# Nanobody mutations at the surface of an HTH cro/C1-type protein

The target was an HTH cro/C1-type domain-containing protein from an Alphaproteobacteria bacterium.

Target sequence: MTDEDLAAQVASNSDAALLPVEIDVKAIRATSNLSQVKFARMFGIKPATLRNWEQGRTTPEGPARALLTIIKNDPEAAFKALQITTRS

Starting nanobody, numbered sequentially like the target: QVQLQESGGGLVQAGGSLRLSCAASGRTSDILDMGWFRQAPGKEREFVAAIILDVGITNYADSVKGRFTISRDNAKNTVYLQMNSLKPEDTAVYYCAARVTFTGPGEYDYWGQGTQVTVSS

This is the structural model for those sequences.
Amino acid sequence: MTDEDLAAQVASNSDAALLPVEIDVKAIRATSNLSQVKFARMFGIKPATLRNWEQGRTTPEGPARALLTIIKNDPEAAFKALQITTRS
Amino acid sequence: QVQLQESGGGLVQAGGSLRLSCAASGRTSDILDMGWFRQAPGKEREFVAAIILDVGITNYADSVKGRFTISRDNAKNTVYLQMNSLKPEDTAVYYCAARVTFTGPGEYDYWGQGTQVTVSS
């Protein structure tokens, strides 16, 4: 079973965050137009970790997969959520 | 280190317009986003608008949507707040803020000294 096959199976399952899913981290970052360093700082990811994900050396873990999915599905909402405050 | 300098505040009649500017200097290449906050006497400082510099995505407080527009000139490291259809309720000190590292929603690392906007009825 390939990662692509697994991702398709996971997409149909309510527990999707618990299974490996194919995530094209570089493509997700590319839609944001942010450098690796700025993307990492914006979302609280270590730059080296982001680089390793994009190179395929490691895979995003559960919470990181959920974050990346949110960014992929609605990047504008993800960015706005980080800006929103009534006071700091 | 980043320094922020606001300008463009002043006195204006209700219904009028003002344009605020905020020029950033120092390590400006590290800035992720910039925004405007305001504080009226006796009130808490409140969010007005923000823009992510590299991508231009904007966000506005509900009270200013449709009347205020934030924009940027990345070559000058400057953001602008065009304020139209001003109301006396917009009277406040307006602060520019900049973020270089996400530490929490709405938490900004650097702040300007503020510029007074007064809207007379």

All structures and binding outcomes described here are computational predictions; none was measured.

## The far end of CDR2

The first design carried I57P and ranked lower than the starting nanobody. Binder I57 had rested against E76, F79 and K80 on a target helix, whereas the proline variant could not be placed reliably. Proline restricts the backbone and lacks an amide hydrogen, so it may have distorted CDR2. The starting sequence remained the current lead.

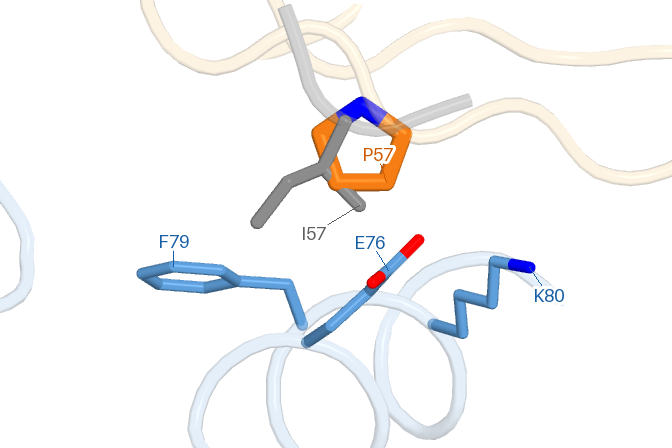
I57P beside target E76, F79 and K80, with the old side chain in gray, the new one in orange and target residues in blue. Each close-up shows one of several predicted models, with close polar atoms joined by dashes; the text counts only contacts that most of the models share.

T58P, one position along, left the ranking essentially unchanged and was not kept. Threonine had only grazed target K80 and Q83; proline still grazed K80, while binder D33 gained a hydrogen bond to target Q83. This peripheral position apparently tolerated proline.

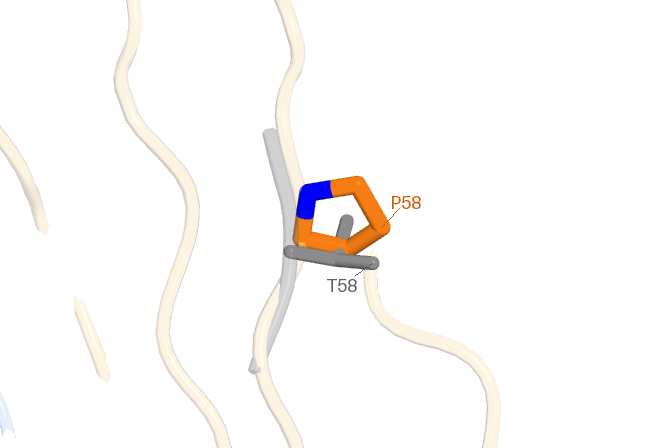
T58P, with no target residue near enough to be drawn.

## CDR1 and the surrounding loop contacts

Combining L32G in CDR1 with Y108Q in CDR3 produced a predicted loss, with no dependable binding mode. Binder L32 had lain against target K38, R41 and M42, while Y108 hardly reached target Q83. Removing leucine's nonpolar side chain was the likelier cause, although the pair did not isolate it.

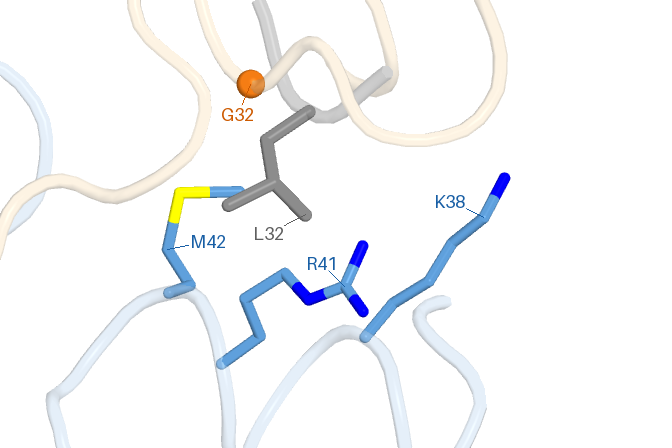
L32G beside target K38, R41 and M42.

The design with I31Y and I51Y was inferior by the score, and its placement was uncertain. Binder I31 had hydrogen-bonded to target K38 through its backbone, and I51 in CDR2 only brushed target Q83. Neither side chain packed substantially on the target, so the larger rings may have disturbed the nanobody's own structure.

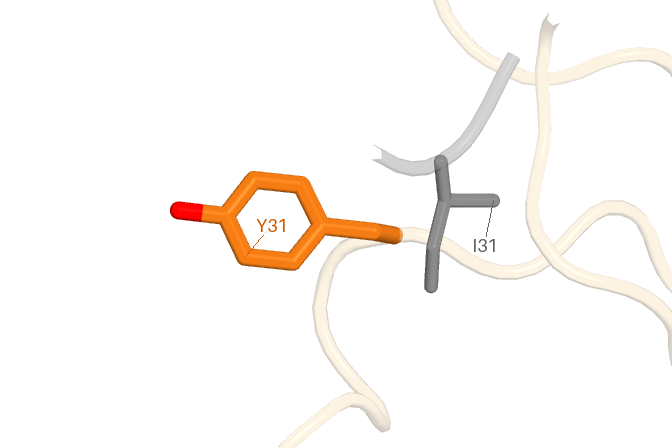
I31Y, with no target residue within drawing range.

Y108V alone ranked level with the current lead and was set aside. A glancing contact with target Q83 became one with target I84. Binder D33 and F37 also reached I84, while binder V55 and N59 lost their packing against target N33 and K80, respectively. The aromatic ring at 108 seemed dispensable.

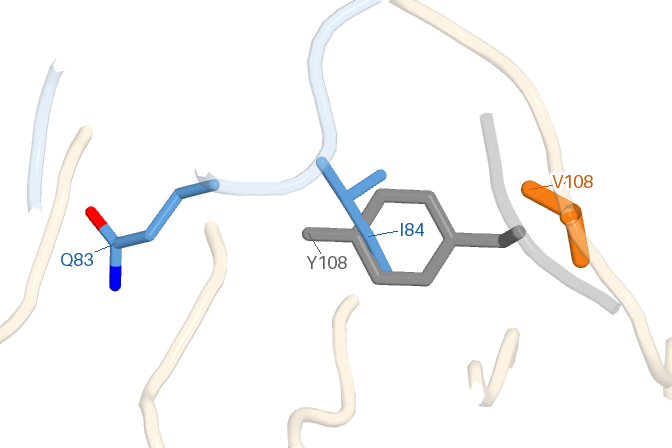
Y108V near target Q83 and I84.

Together, D30R and L32Q were predicted to destabilize the complex, and no trustworthy pose emerged. Binder D30 had made a backbone hydrogen bond to target R41. Arginine brought positive charge near target K38 and R41, while glutamine replaced the leucine that covered them and M42 with a polar group. Either change could have been responsible.

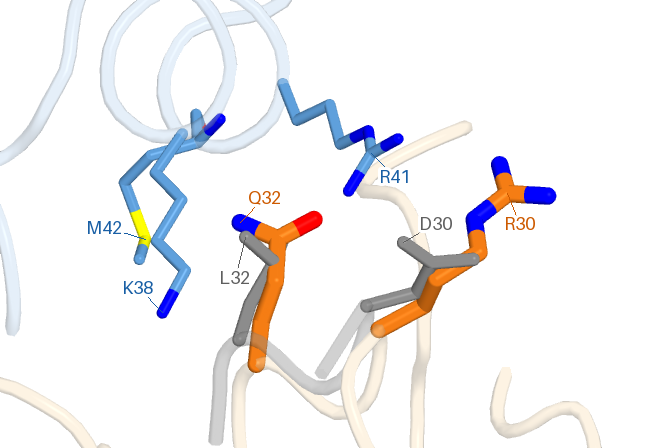
L32Q and D30R with target K38, R41 and M42.

T58L with N59Y also ranked lower, leaving the binding mode unresolved. In CDR2, T58 had been marginal to the interface, but N59 had leaned on target K80. Tyrosine may have been too bulky there, though the leucine could not be excluded as the cause.

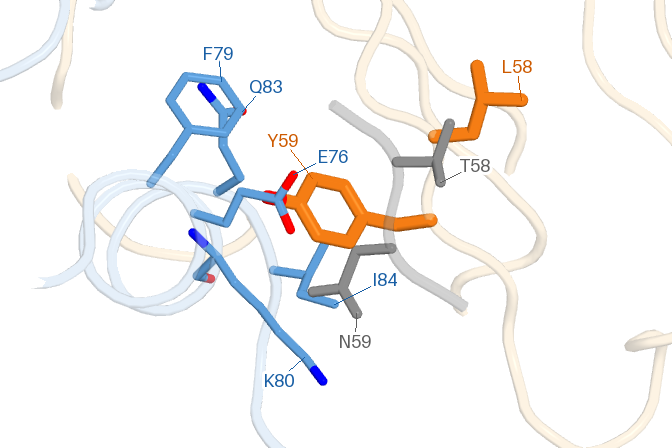
N59Y and T58L with target E76, F79, K80, Q83 and I84.

I31P gave neither a predicted gain nor a loss and was not adopted. The backbone hydrogen bonds from binder positions 31 and 29 to target K38 disappeared, but binder D30 formed a salt bridge with that lysine. One polar interaction may have compensated for the others.

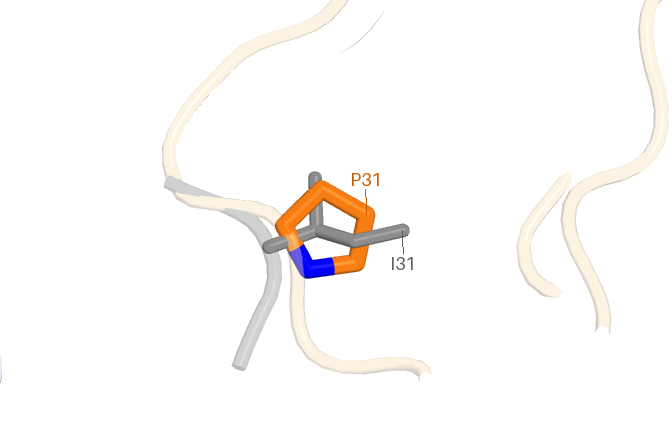
I31P, with no target residue close enough to appear.

The pairing of I57L and G106H led to a predicted loss, and no reliable complex was obtained. Binder I57 had contacted target E76, F79 and K80, and G106 in CDR3 had shared a backbone hydrogen bond with target L82. A large histidine could have obstructed that close approach, or leucine's different branching could have fitted poorly.

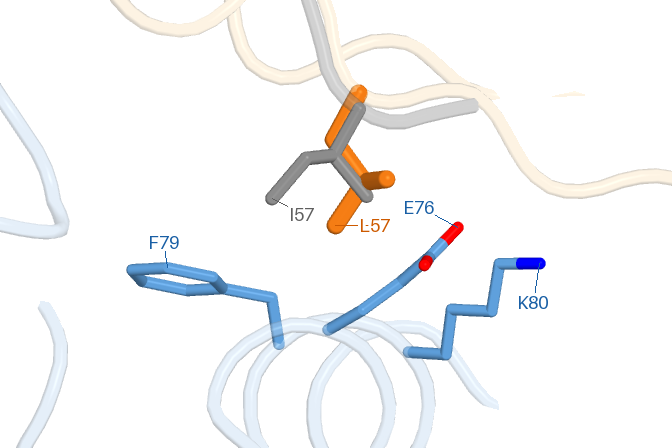
I57L beside target E76, F79 and K80.

S29G with F102Y scored about the same as the current lead, which stayed in place. Glycine preserved the CDR1 backbone bond to target K38. In CDR3, tyrosine retained phenylalanine's packing on target M42 and L82 and added a backbone bond to target R41. Binder R99, however, lost its hydrogen bond to the target L82 backbone.

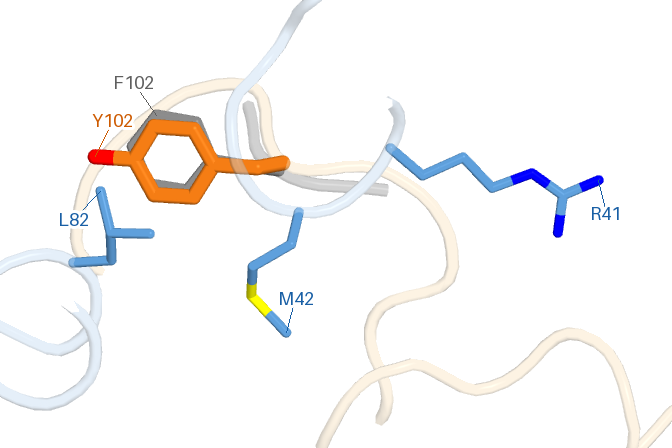
F102Y with target R41, M42 and L82.

## The patch around target M42, F79 and L82

The design carrying S29D and I52W ranked higher and became the current lead. Binder I52 had packed against target M42, F79 and Q83. Tryptophan kept those contacts, extended to target L82 and hydrogen-bonded to the backbone of F79. Its broad ring and NH donor plausibly suited a nonpolar patch with an accessible carbonyl. Binder D29 kept the backbone bond to target K38 and added negative charge nearby, so either mutation could have contributed.

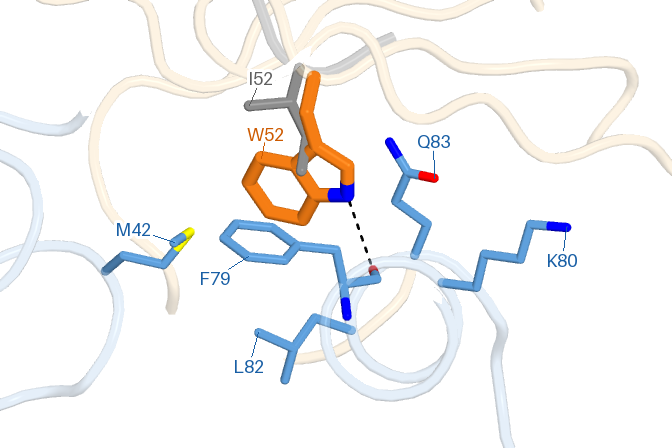
I52W among target M42, F79, K80, L82 and Q83.

On this background, F102R made no appreciable difference to the ranking and was dropped. Arginine lay against target R41 and M42 instead of M42 and L82, its aliphatic stem perhaps replacing some ring packing. Other contacts shifted in both directions: binder N59 gained a hydrogen bond to target Q83, for example, while binder A50 lost contact with it.

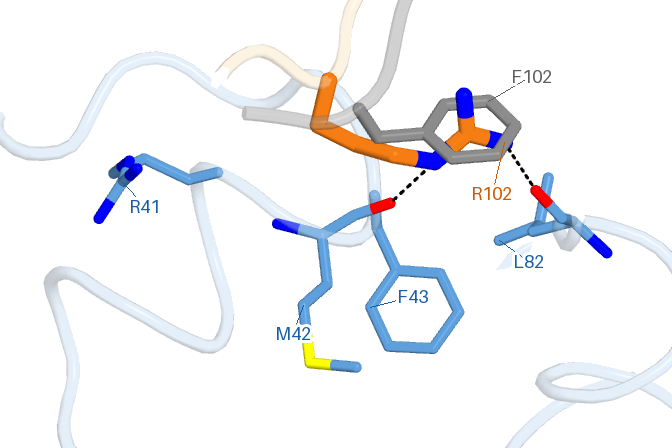
F102R with target R41, M42, F43 and L82.

## Contacts along target L82 to T85

I57A and G106S together yielded a predicted gain, and both were carried forward. Alanine retained contact with target E76 but gave up F79 and K80. Binder G106 had by then only skimmed the target, whereas serine hydrogen-bonded to the backbones of target Q83 and T85. Binder D30 also gained a salt bridge to target R41, and binder R99 switched its backbone partner from target L82 to Q83. Serine's small polar side chain offered a plausible explanation, but its effect was not separated from alanine's.

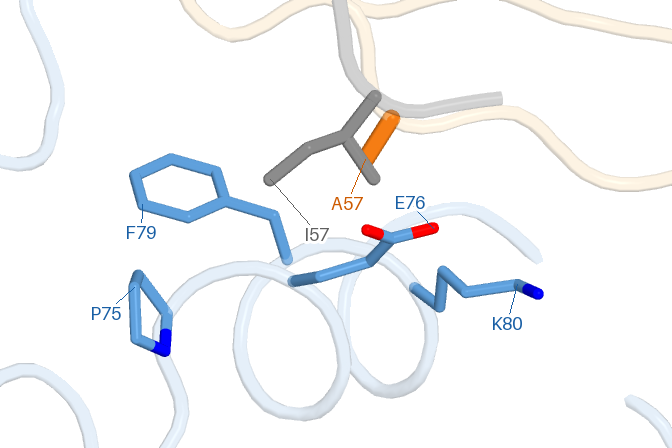
I57A near target P75, E76, F79 and K80.

P105Q in CDR3 was inferior by the score to the current lead. Proline had packed against target I84 and T85; glutamine instead hydrogen-bonded to target R87. Binder R99 and S106 both lost their bonds to the target Q83 backbone, although R99 found that of I84. Proline's rigidity may have held the loop in a more favorable register.

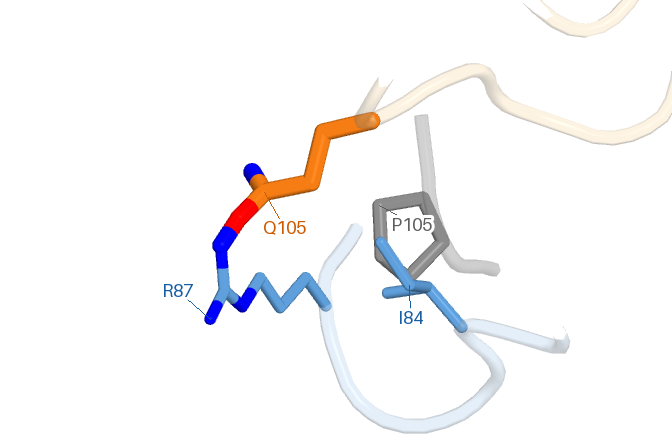
P105Q with target I84 and R87, the old binder superimposed on the new pose.

A50V was predicted to destabilize the complex severely and was discarded. Like alanine, valine at this CDR2 position packed against target Q83. Yet binder D33 lost its hydrogen bond to Q83, binder F47 left target I84, and binder D30 lost its backbone bond to target R41. The extra methyl groups probably crowded a tight site and displaced neighboring contacts.

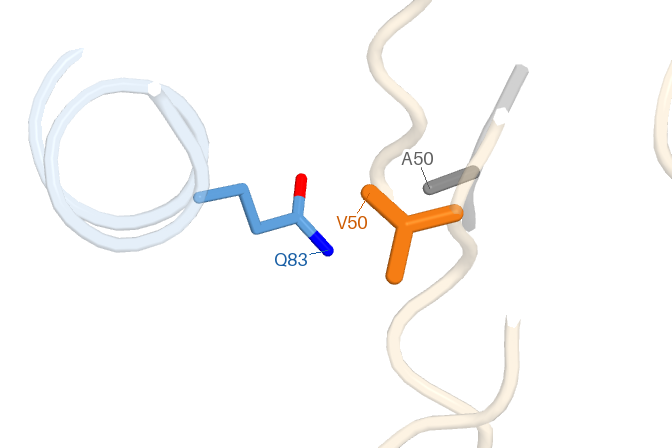
A50V beside target Q83.

Introduced alone, F102Y was superior by the score and became the current lead. The ring still covered target M42 and L82, and the residue now hydrogen-bonded to the L82 backbone, presumably through its hydroxyl. Binder V55 also gained a backbone bond with target S32. The same mutation had been neutral alongside S29G in the starting sequence, suggesting that its value depended on the surrounding residues.

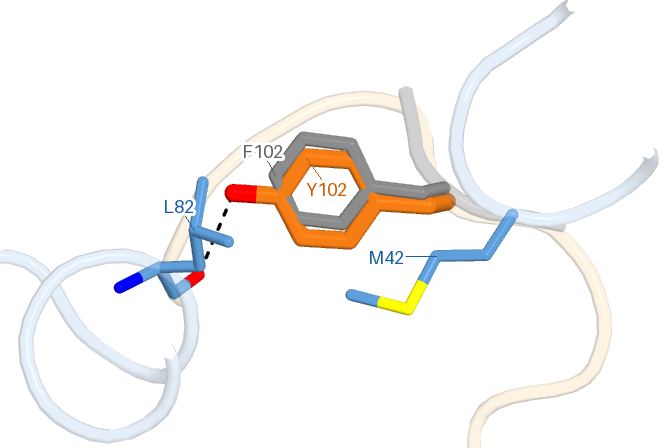
F102Y beside target M42 and L82.

## The interface as a whole

The best design combined S29D, I52W, I57A, F102Y and G106S. It ranked far higher than the starting nanobody, and its interface was predicted with confidence.

Final sequence: QVQLQESGGGLVQAGGSLRLSCAASGRTDDILDMGWFRQAPGKEREFVAAIWLDVGATNYADSVKGRFTISRDNAKNTVYLQMNSLKPEDTAVYYCAARVTYTGPSEYDYWGQGTQVTVSS

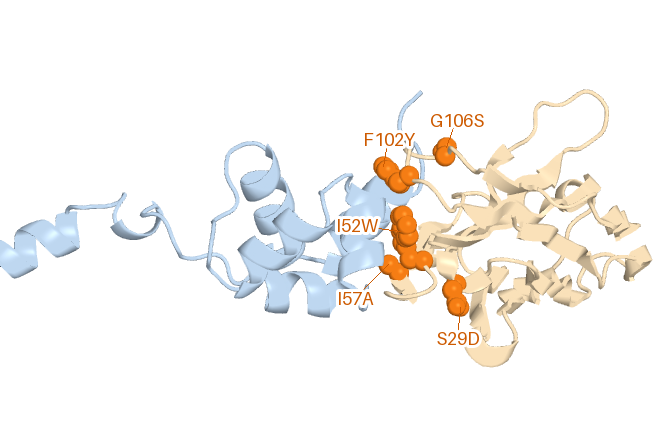
The final complex, with the target in pale blue, the binder in pale orange and side chains that differ from the start as orange spheres.

The predictions favored covering target M42, F79 and L82 with aromatic side chains that could also donate hydrogen bonds, as binder W52 and Y102 did. They favored retaining nonpolar L32 against target K38 and M42, with acidic D54 and D30 pairing with target K38 and R41, respectively. Binder positions 29, 31 and 100 engaged those basic residues through the backbone.

Along target Q83 to T85, the preferred arrangement was compact: alanine at binder position 50, proline at 105 and serine at 106, supported by hydrogen bonds from binder D33, N59 and R99. Alanine sufficed at 57, while 58 and 108 tolerated substitution.

The clearest changes to avoid were added bulk at 50, proline at 57 and glutamine in place of P105. Evidence from paired mutations also argued, less decisively, against removing L32, placing positive charge at 30, or introducing large rings at 31, 51, 59 and 106.